User: The target is the regulatory protein RecX from Bacteroidales.

Target sequence: MTEPELLNRMAALCSGSEHCIQDIQKKMASADLPPEAKERIIARLLQEKFIDEERFCRSFVRDKIRFNKWGRVKVGYELRRRNIPYSCYADALEGFDMEEYRAILSGLLREKKRSVRGKDQREVFYKLLRFAAGRGFESGETIRCLKELDIETDDYEENTD

Starting binder sequence: SEEDEELRIMLSIHPDENEQQIRKKLINLRNMIKFLIKEGLPDAVKEFEEIFKKNKKFVKEKGLYEELKKEIDEIEKLLKDYKKKN

The predicted pose of the binder on its target:
Amino acid sequence: MTEPELLNRMAALCSGSEHCIQDIQKKMASADLPPEAKERIIARLLQEKFIDEERFCRSFVRDKIRFNKWGRVKVGYELRRRNIPYSCYADALEGFDMEEYRAILSGLLREKKRSVRGKDQREVFYKLLRFAAGRGFESGETIRCLKELDIETDDYEENTD
Amino acid sequence: SEEDEELRIMLSIHPDENEQQIRKKLINLRNMIKFLIKEGLPDAVKEFEEIFKKNKKFVKEKGLYEELKKEIDEIEKLLKDYKKKN
Repeated sequence: MTEPELLNRMAALCSGSEHCIQDIQKKMASADLPPEAKERIIARLLQEKFIDEERFCRSFVRDKIRFNKWGRVKVGYELRRRNIPYSCYADALEGFDMEEYRAILSGLLREKKRSVRGKDQREVFYKLLRFAAGRGFESGETIRCLKELDIETDDYEENTD
Repeated sequence: SEEDEELRIMLSIHPDENEQQIRKKLINLRNMIKFLIKEGLPDAVKEFEEIFKKNKKFVKEKGLYEELKKEIDEIEKLLKDYKKKN
């Protein structure tokens, strides 16, 4: 496969969906071309805006929070693993609608609570706090949501668990 | 477990994080510890104290201790006051 043929294939991939530099590097990893040729392909894809890592970050943040239900700490971690610096994704993370973010977190906690068992409500809260922290949600937001959930539970859950 | 590993990854400081990202993690950890102390969950407090100790060591290794001293001191005060009562 020639360098122009590989470039054309990579441009076609980028036209179908957003990709970061690392995604395209991985797609080219098995190609029998020298590293310099692959670097030229990346430079050309960037020059022609087939790759735009800020654009990628905006889509990634939106999709991972809305559809994968990830907290912002996890989204940031996953972007860093893709060699994307904080300056590239900070605005996308900080600009995500907090009302929607809290609703997602609250829904996750309600759903998880149905399967979490503990000796008392304190143990249940601890397990839920750990669950949310592991999905990358900030403690302040999680504790806020847990307090709201606890009020709902105390009002209606007297001999059912 | 996979959930325990995810928790550790999300709460740990990583080499490519800047001072402001690390500050947010320390504040996050402080809020968790403070909440667990209020709820009276000593095994949980101990778990998160261990995570804090590792994070503090990393802050010192990065040469950021003086910049993040306020956040570190807040957590240490919470833990010190807790241990005095228990």

Reply: All structures and binding outcomes here rest on computed predictions, not on measurements.

User: What does changing the binder's E to N at position 6 do?

Reply: The change is predicted to be harmless but brings no gain, so the starting design stays. In the binder's first helix, E6 forms a salt bridge with target K74 and rests against G134. Neutral N6 keeps only the G134 contact, suggesting that the bridge is dispensable.

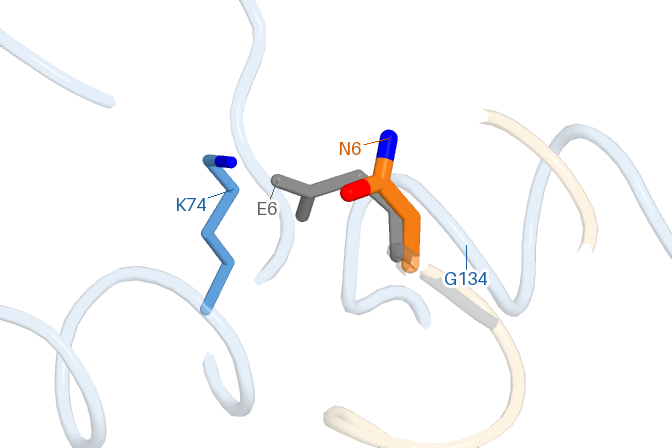
E to N at binder position 6 beside K74 and G134, with the old side chain gray, the new one orange and target residues blue. Dashes in these pictures mark polar contacts in a single prediction; some don't hold up in repeat predictions, and the text doesn't count them.

User: What about Q to R at position 20 with A to P at position 44?

Reply: This pair is computed to be favorable and gives the best design so far. In the second helix, Q20 has no steady partner, whereas positively charged R20 forms a salt bridge with target E94. In the third helix, P44 sits against target Y126, as A44 does. Since they come together, neither change can take the credit.

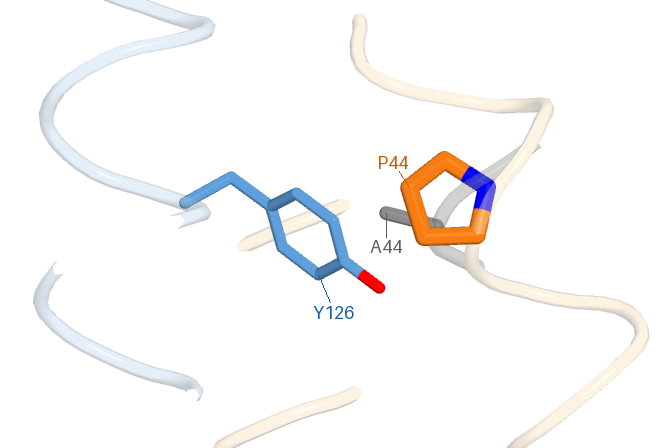
A to P at binder position 44, beside target Y126.

User: Building on that, how does N to H at position 28 fare?

Reply: It is predicted to be very harmful and is dropped. N28, in the second helix, lies against target E138 and hydrogen bonds with S139. H28 keeps these interactions and also presses on S139, so the contacts don't explain the result. The bulkier ring may fit poorly so near the target's backbone.

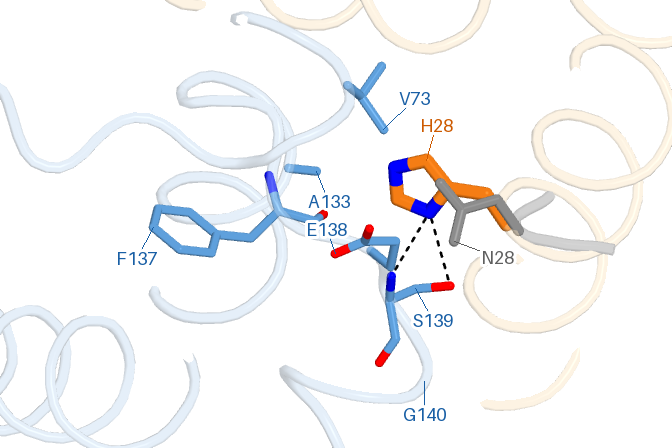
N to H at binder position 28, among target residues including E138, S139 and G140.

User: And D to Y at position 4 with F to Y at position 48?

Reply: The combination is computed to be strongly unfavorable and is not kept. Beforehand, D4 in the first helix forms a salt bridge with target R130, and F48 in the third leans on target Y126. Afterward, the binder cannot be placed reliably, so its new contacts are unknown. The lost charge, the added hydroxyl at 48 or both could be responsible.

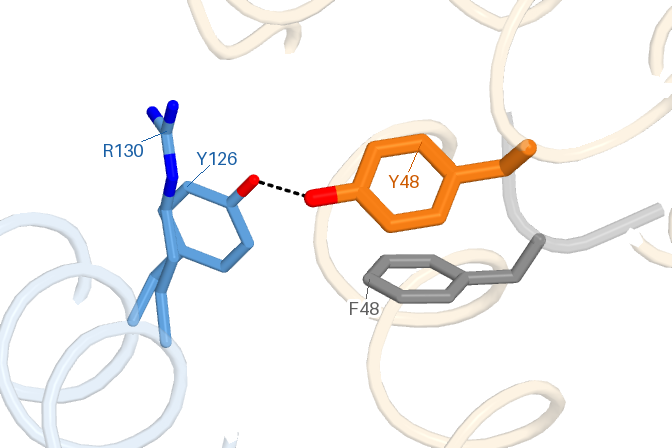
F to Y at binder position 48, near target Y126 and R130.

User: Suppose F to Y at position 48 comes with I to V at position 27?

Reply: This too is predicted to be very harmful, leaving the best design so far unchanged. In the second helix, I27 and V27 both just graze target S139. Y48 trades nonpolar contact with target Y126 for a hydrogen bond, while binder M32 loses target S139 and binder F35 shifts from target L129 to R122. Both designs with Y48 fare badly, which casts suspicion on its hydroxyl, though neither isolates it.

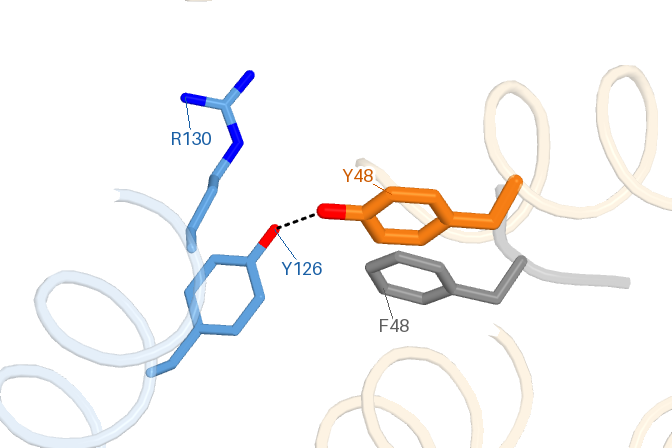
F to Y at binder position 48, with target Y126 and R130.

User: What happens with N to D at position 31?

Reply: The change is predicted to be helpful and joins R20 and P44 in the best design so far. Both side chains, in the second helix, only brush target S139, G140 and I143. Binder N28 even loses a hydrogen bond to S139, and binder M32 loses touch with it, so the contacts don't explain the gain. Negative charge may suit the target's nearby basic residues.

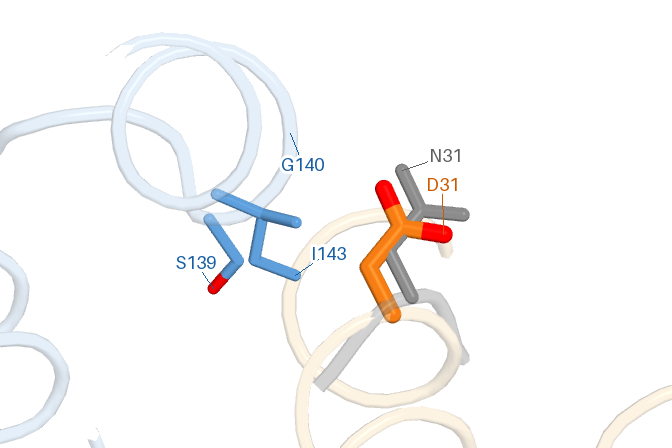
N to D at binder position 31, near target S139, G140 and I143.

User: How about Q to L at position 21?

Reply: It is computed to be highly unfavorable and is discarded. Q21, in the second helix, rests on target Y86 and hydrogen bonds to Y89. With L21, no dependable binding arrangement emerges. Leucine cannot make that hydrogen bond, so the amide probably helps position the binder.

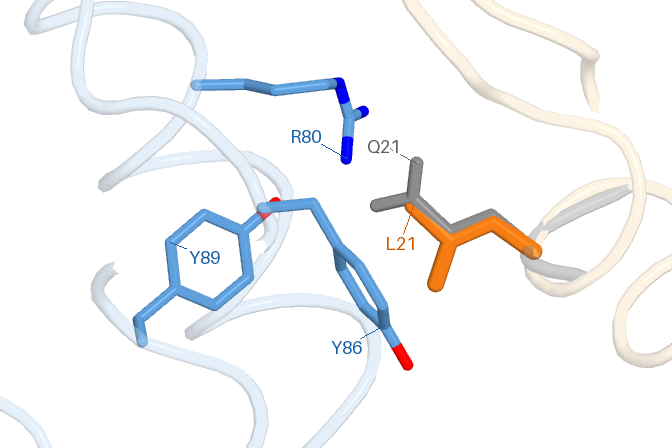
Q to L at binder position 21, overlaid on the earlier design's pose beside target R80, Y86 and Y89.

User: What of L to H at position 7 with L to V at position 41?

Reply: Together they are predicted to be harmful, and both leucines stay. In the first helix, H7 meets target R130 and A133 as L7 does, but is more polar. In a binder loop, L41 covers target R122 and Y126, while the shorter V41 scarcely reaches R122. Binder E47 also swaps its salt bridge with target R130 for a hydrogen bond to Y126. Poorer nonpolar contact at either site could explain the decline.

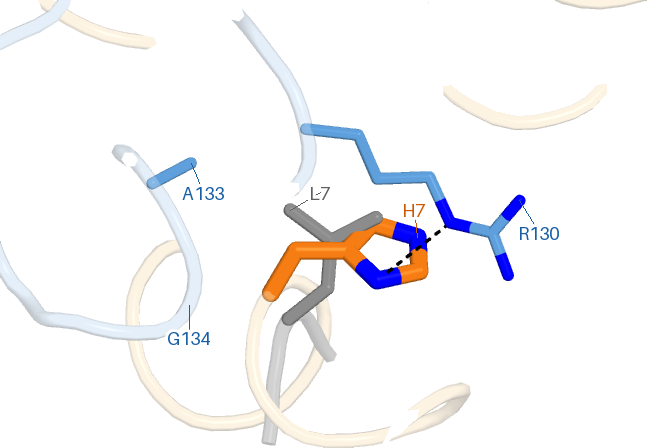
L to H at binder position 7, near target R130, A133 and G134.

User: And R to D at position 20 with P to A at position 44?

Reply: The pair is computed to be neutral and is not adopted. D20 gives up the salt bridge with target E94 and only skims Y86. A44 lies against target Y126 as P44 does, and binder E47 gains a hydrogen bond to that tyrosine. Neither R20 nor P44 looks essential with D31 present.

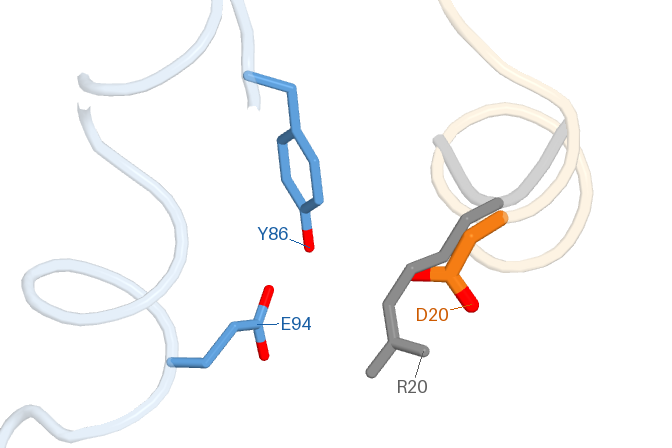
R to D at binder position 20, with target Y86 and E94.

User: What does R to Q at position 20 do alone?

Reply: It is predicted to be harmless, with no advantage, so R20 remains. Q20 loses the bridge to target E94 and lightly touches Y86, while binder L7 and D16 pick up contacts with target G134 and R80, respectively. The bridge seems to add little, perhaps because binder K24 already pairs with E94.

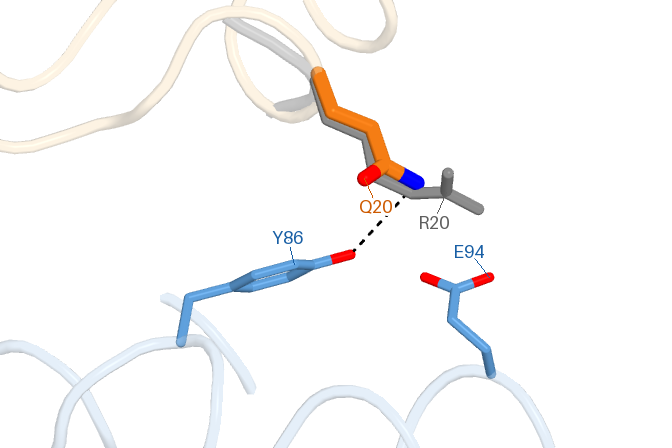
R to Q at binder position 20, beside target Y86 and E94.

User: How do E to M at position 17 and E to Q at position 39 fare?

Reply: They are computed to be unfavorable and are left out. E17, in the loop after the first helix, lies along target R80 and forms a salt bridge with it, whereas M17 finds no lasting partner. In the second helix, Q39 keeps the backbone hydrogen bond that E39 makes to target R122. The lost bridge is the likelier cause, though the pair cannot establish that.

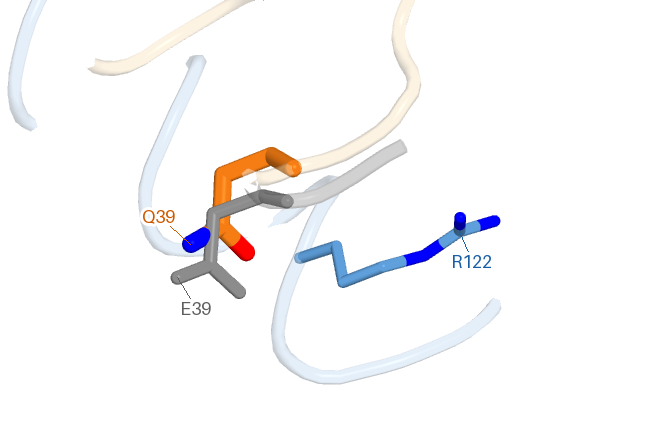
E to Q at binder position 39, beside target R122.

User: What about E to R at position 17?

Reply: A large loss is computed, making the change very unfavorable, and E17 stays. R17 abandons target R80 and just brushes Y77. New contacts elsewhere, including a salt bridge from binder E3 to target K112, do not compensate. Both replacements at 17 are consistent with R80 wanting an acidic partner, and arginine may add repulsion.

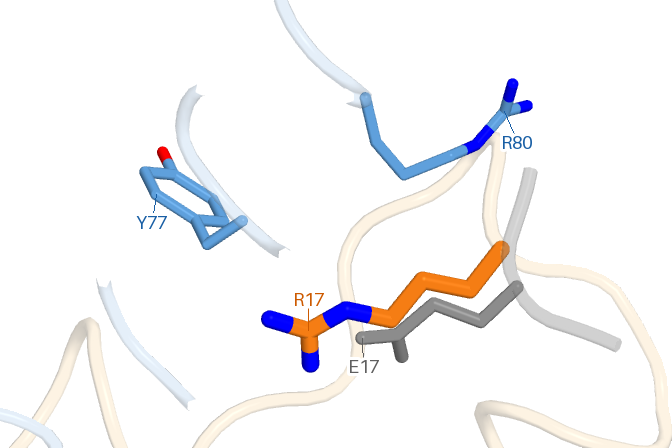
E to R at binder position 17, near target Y77 and R80.

User: And M to I at position 10 with E to L at position 47?

Reply: This design is predicted to be very harmful to binding and is set aside. M10, in the first helix, reaches across target V73, K74, Y77, A133, G134 and G136. The shorter, branched I10 retains only V73 and K74. In the third helix, L47 cannot form the salt bridge E47 makes with target R130, although binder E3 gains one there. Either the poorly filled pocket or the missing charge could matter.

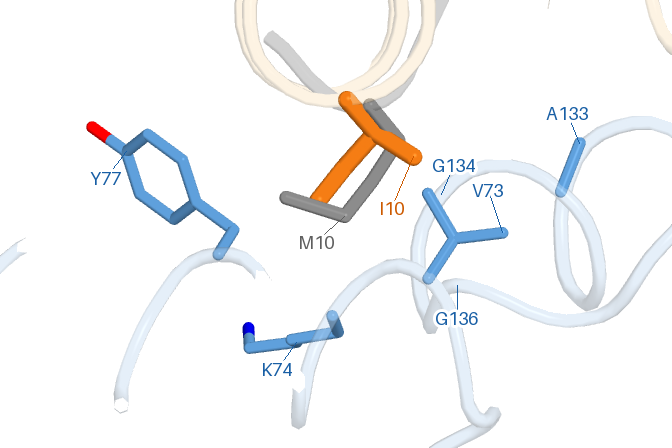
M to I at binder position 10, among target V73, K74, Y77, A133, G134 and G136.

User: What does D to E at position 31 do?

Reply: It is computed to be neutral, so D31 is retained. E31 makes the same glancing contact with target S139, G140 and I143. That fits the idea that charge matters more than length here.

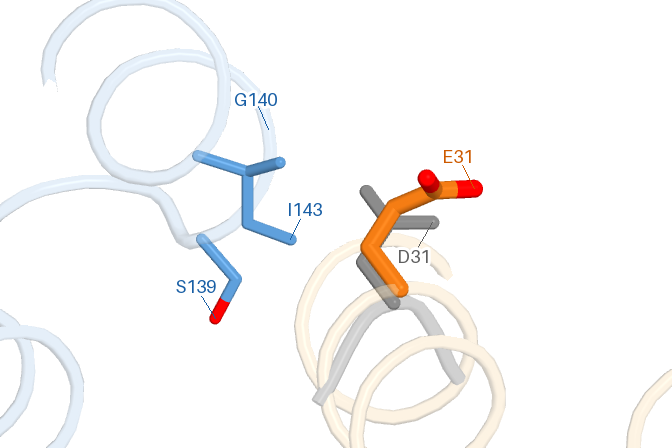
D to E at binder position 31, near target S139, G140 and I143.

User: How about R to W at position 20?

Reply: The change is predicted to be harmless without improving anything, and R20 stays. W20 replaces the salt bridge to target E94 with ring contact and a hydrogen bond to Y86. Meanwhile, binder H14 gains target R80 and binder F35 loses target I143. Position 20 apparently accepts very different side chains.

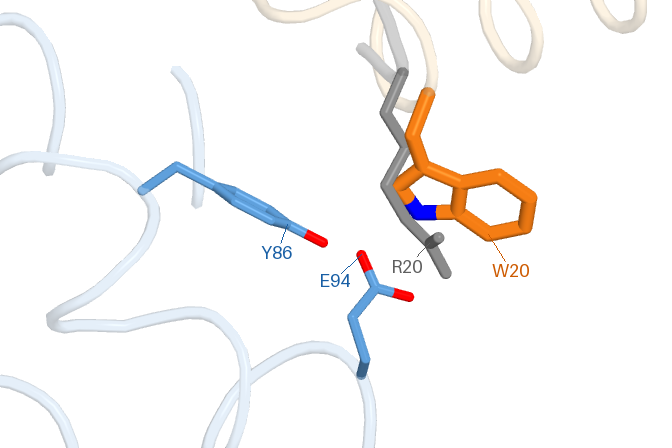
R to W at binder position 20, with target Y86 and E94.

User: Which design is best overall, and what does this target want?

Reply: The best design carries Q to R at position 20, N to D at position 31 and A to P at position 44. It is predicted to bind better than the start, with a confidently modelled interface.

Final binder sequence: SEEDEELRIMLSIHPDENERQIRKKLINLRDMIKFLIKEGLPDPVKEFEEIFKKNKKFVKEKGLYEELKKEIDEIEKLLKDYKKKN

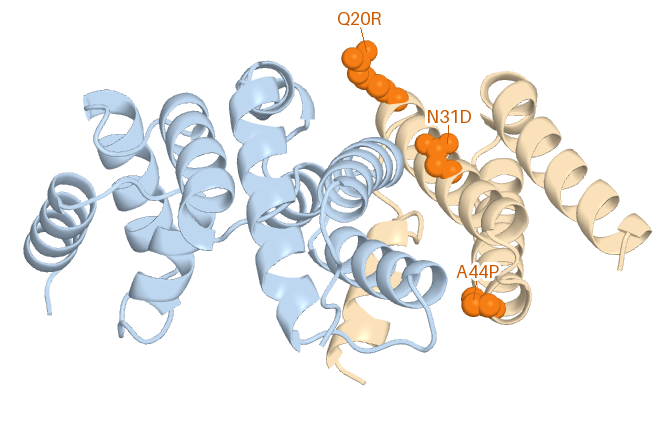
The whole final complex, with the target pale blue, the binder pale orange and side chains that differ from the start as orange spheres.

Judging by single changes, the predictions favor an acidic binder residue at 17 facing target R80, glutamine at 21 against target Y86 and Y89, compact asparagine at 28 beside target S139, and either acid at 31.

Less certainly, because the evidence comes from paired changes, they favor flexible methionine at 10 in the pocket by target Y77, leucine at 7 against target R130 and A133, and L41 and F48 against target Y126. Acids at 4 and 47 facing target R130 have similar support.

Binder position 20 is permissive, and the charge at 6 appears optional. The predictions argue against positive charge at 17, leucine at 21, histidine at 28 and probably tyrosine at 48.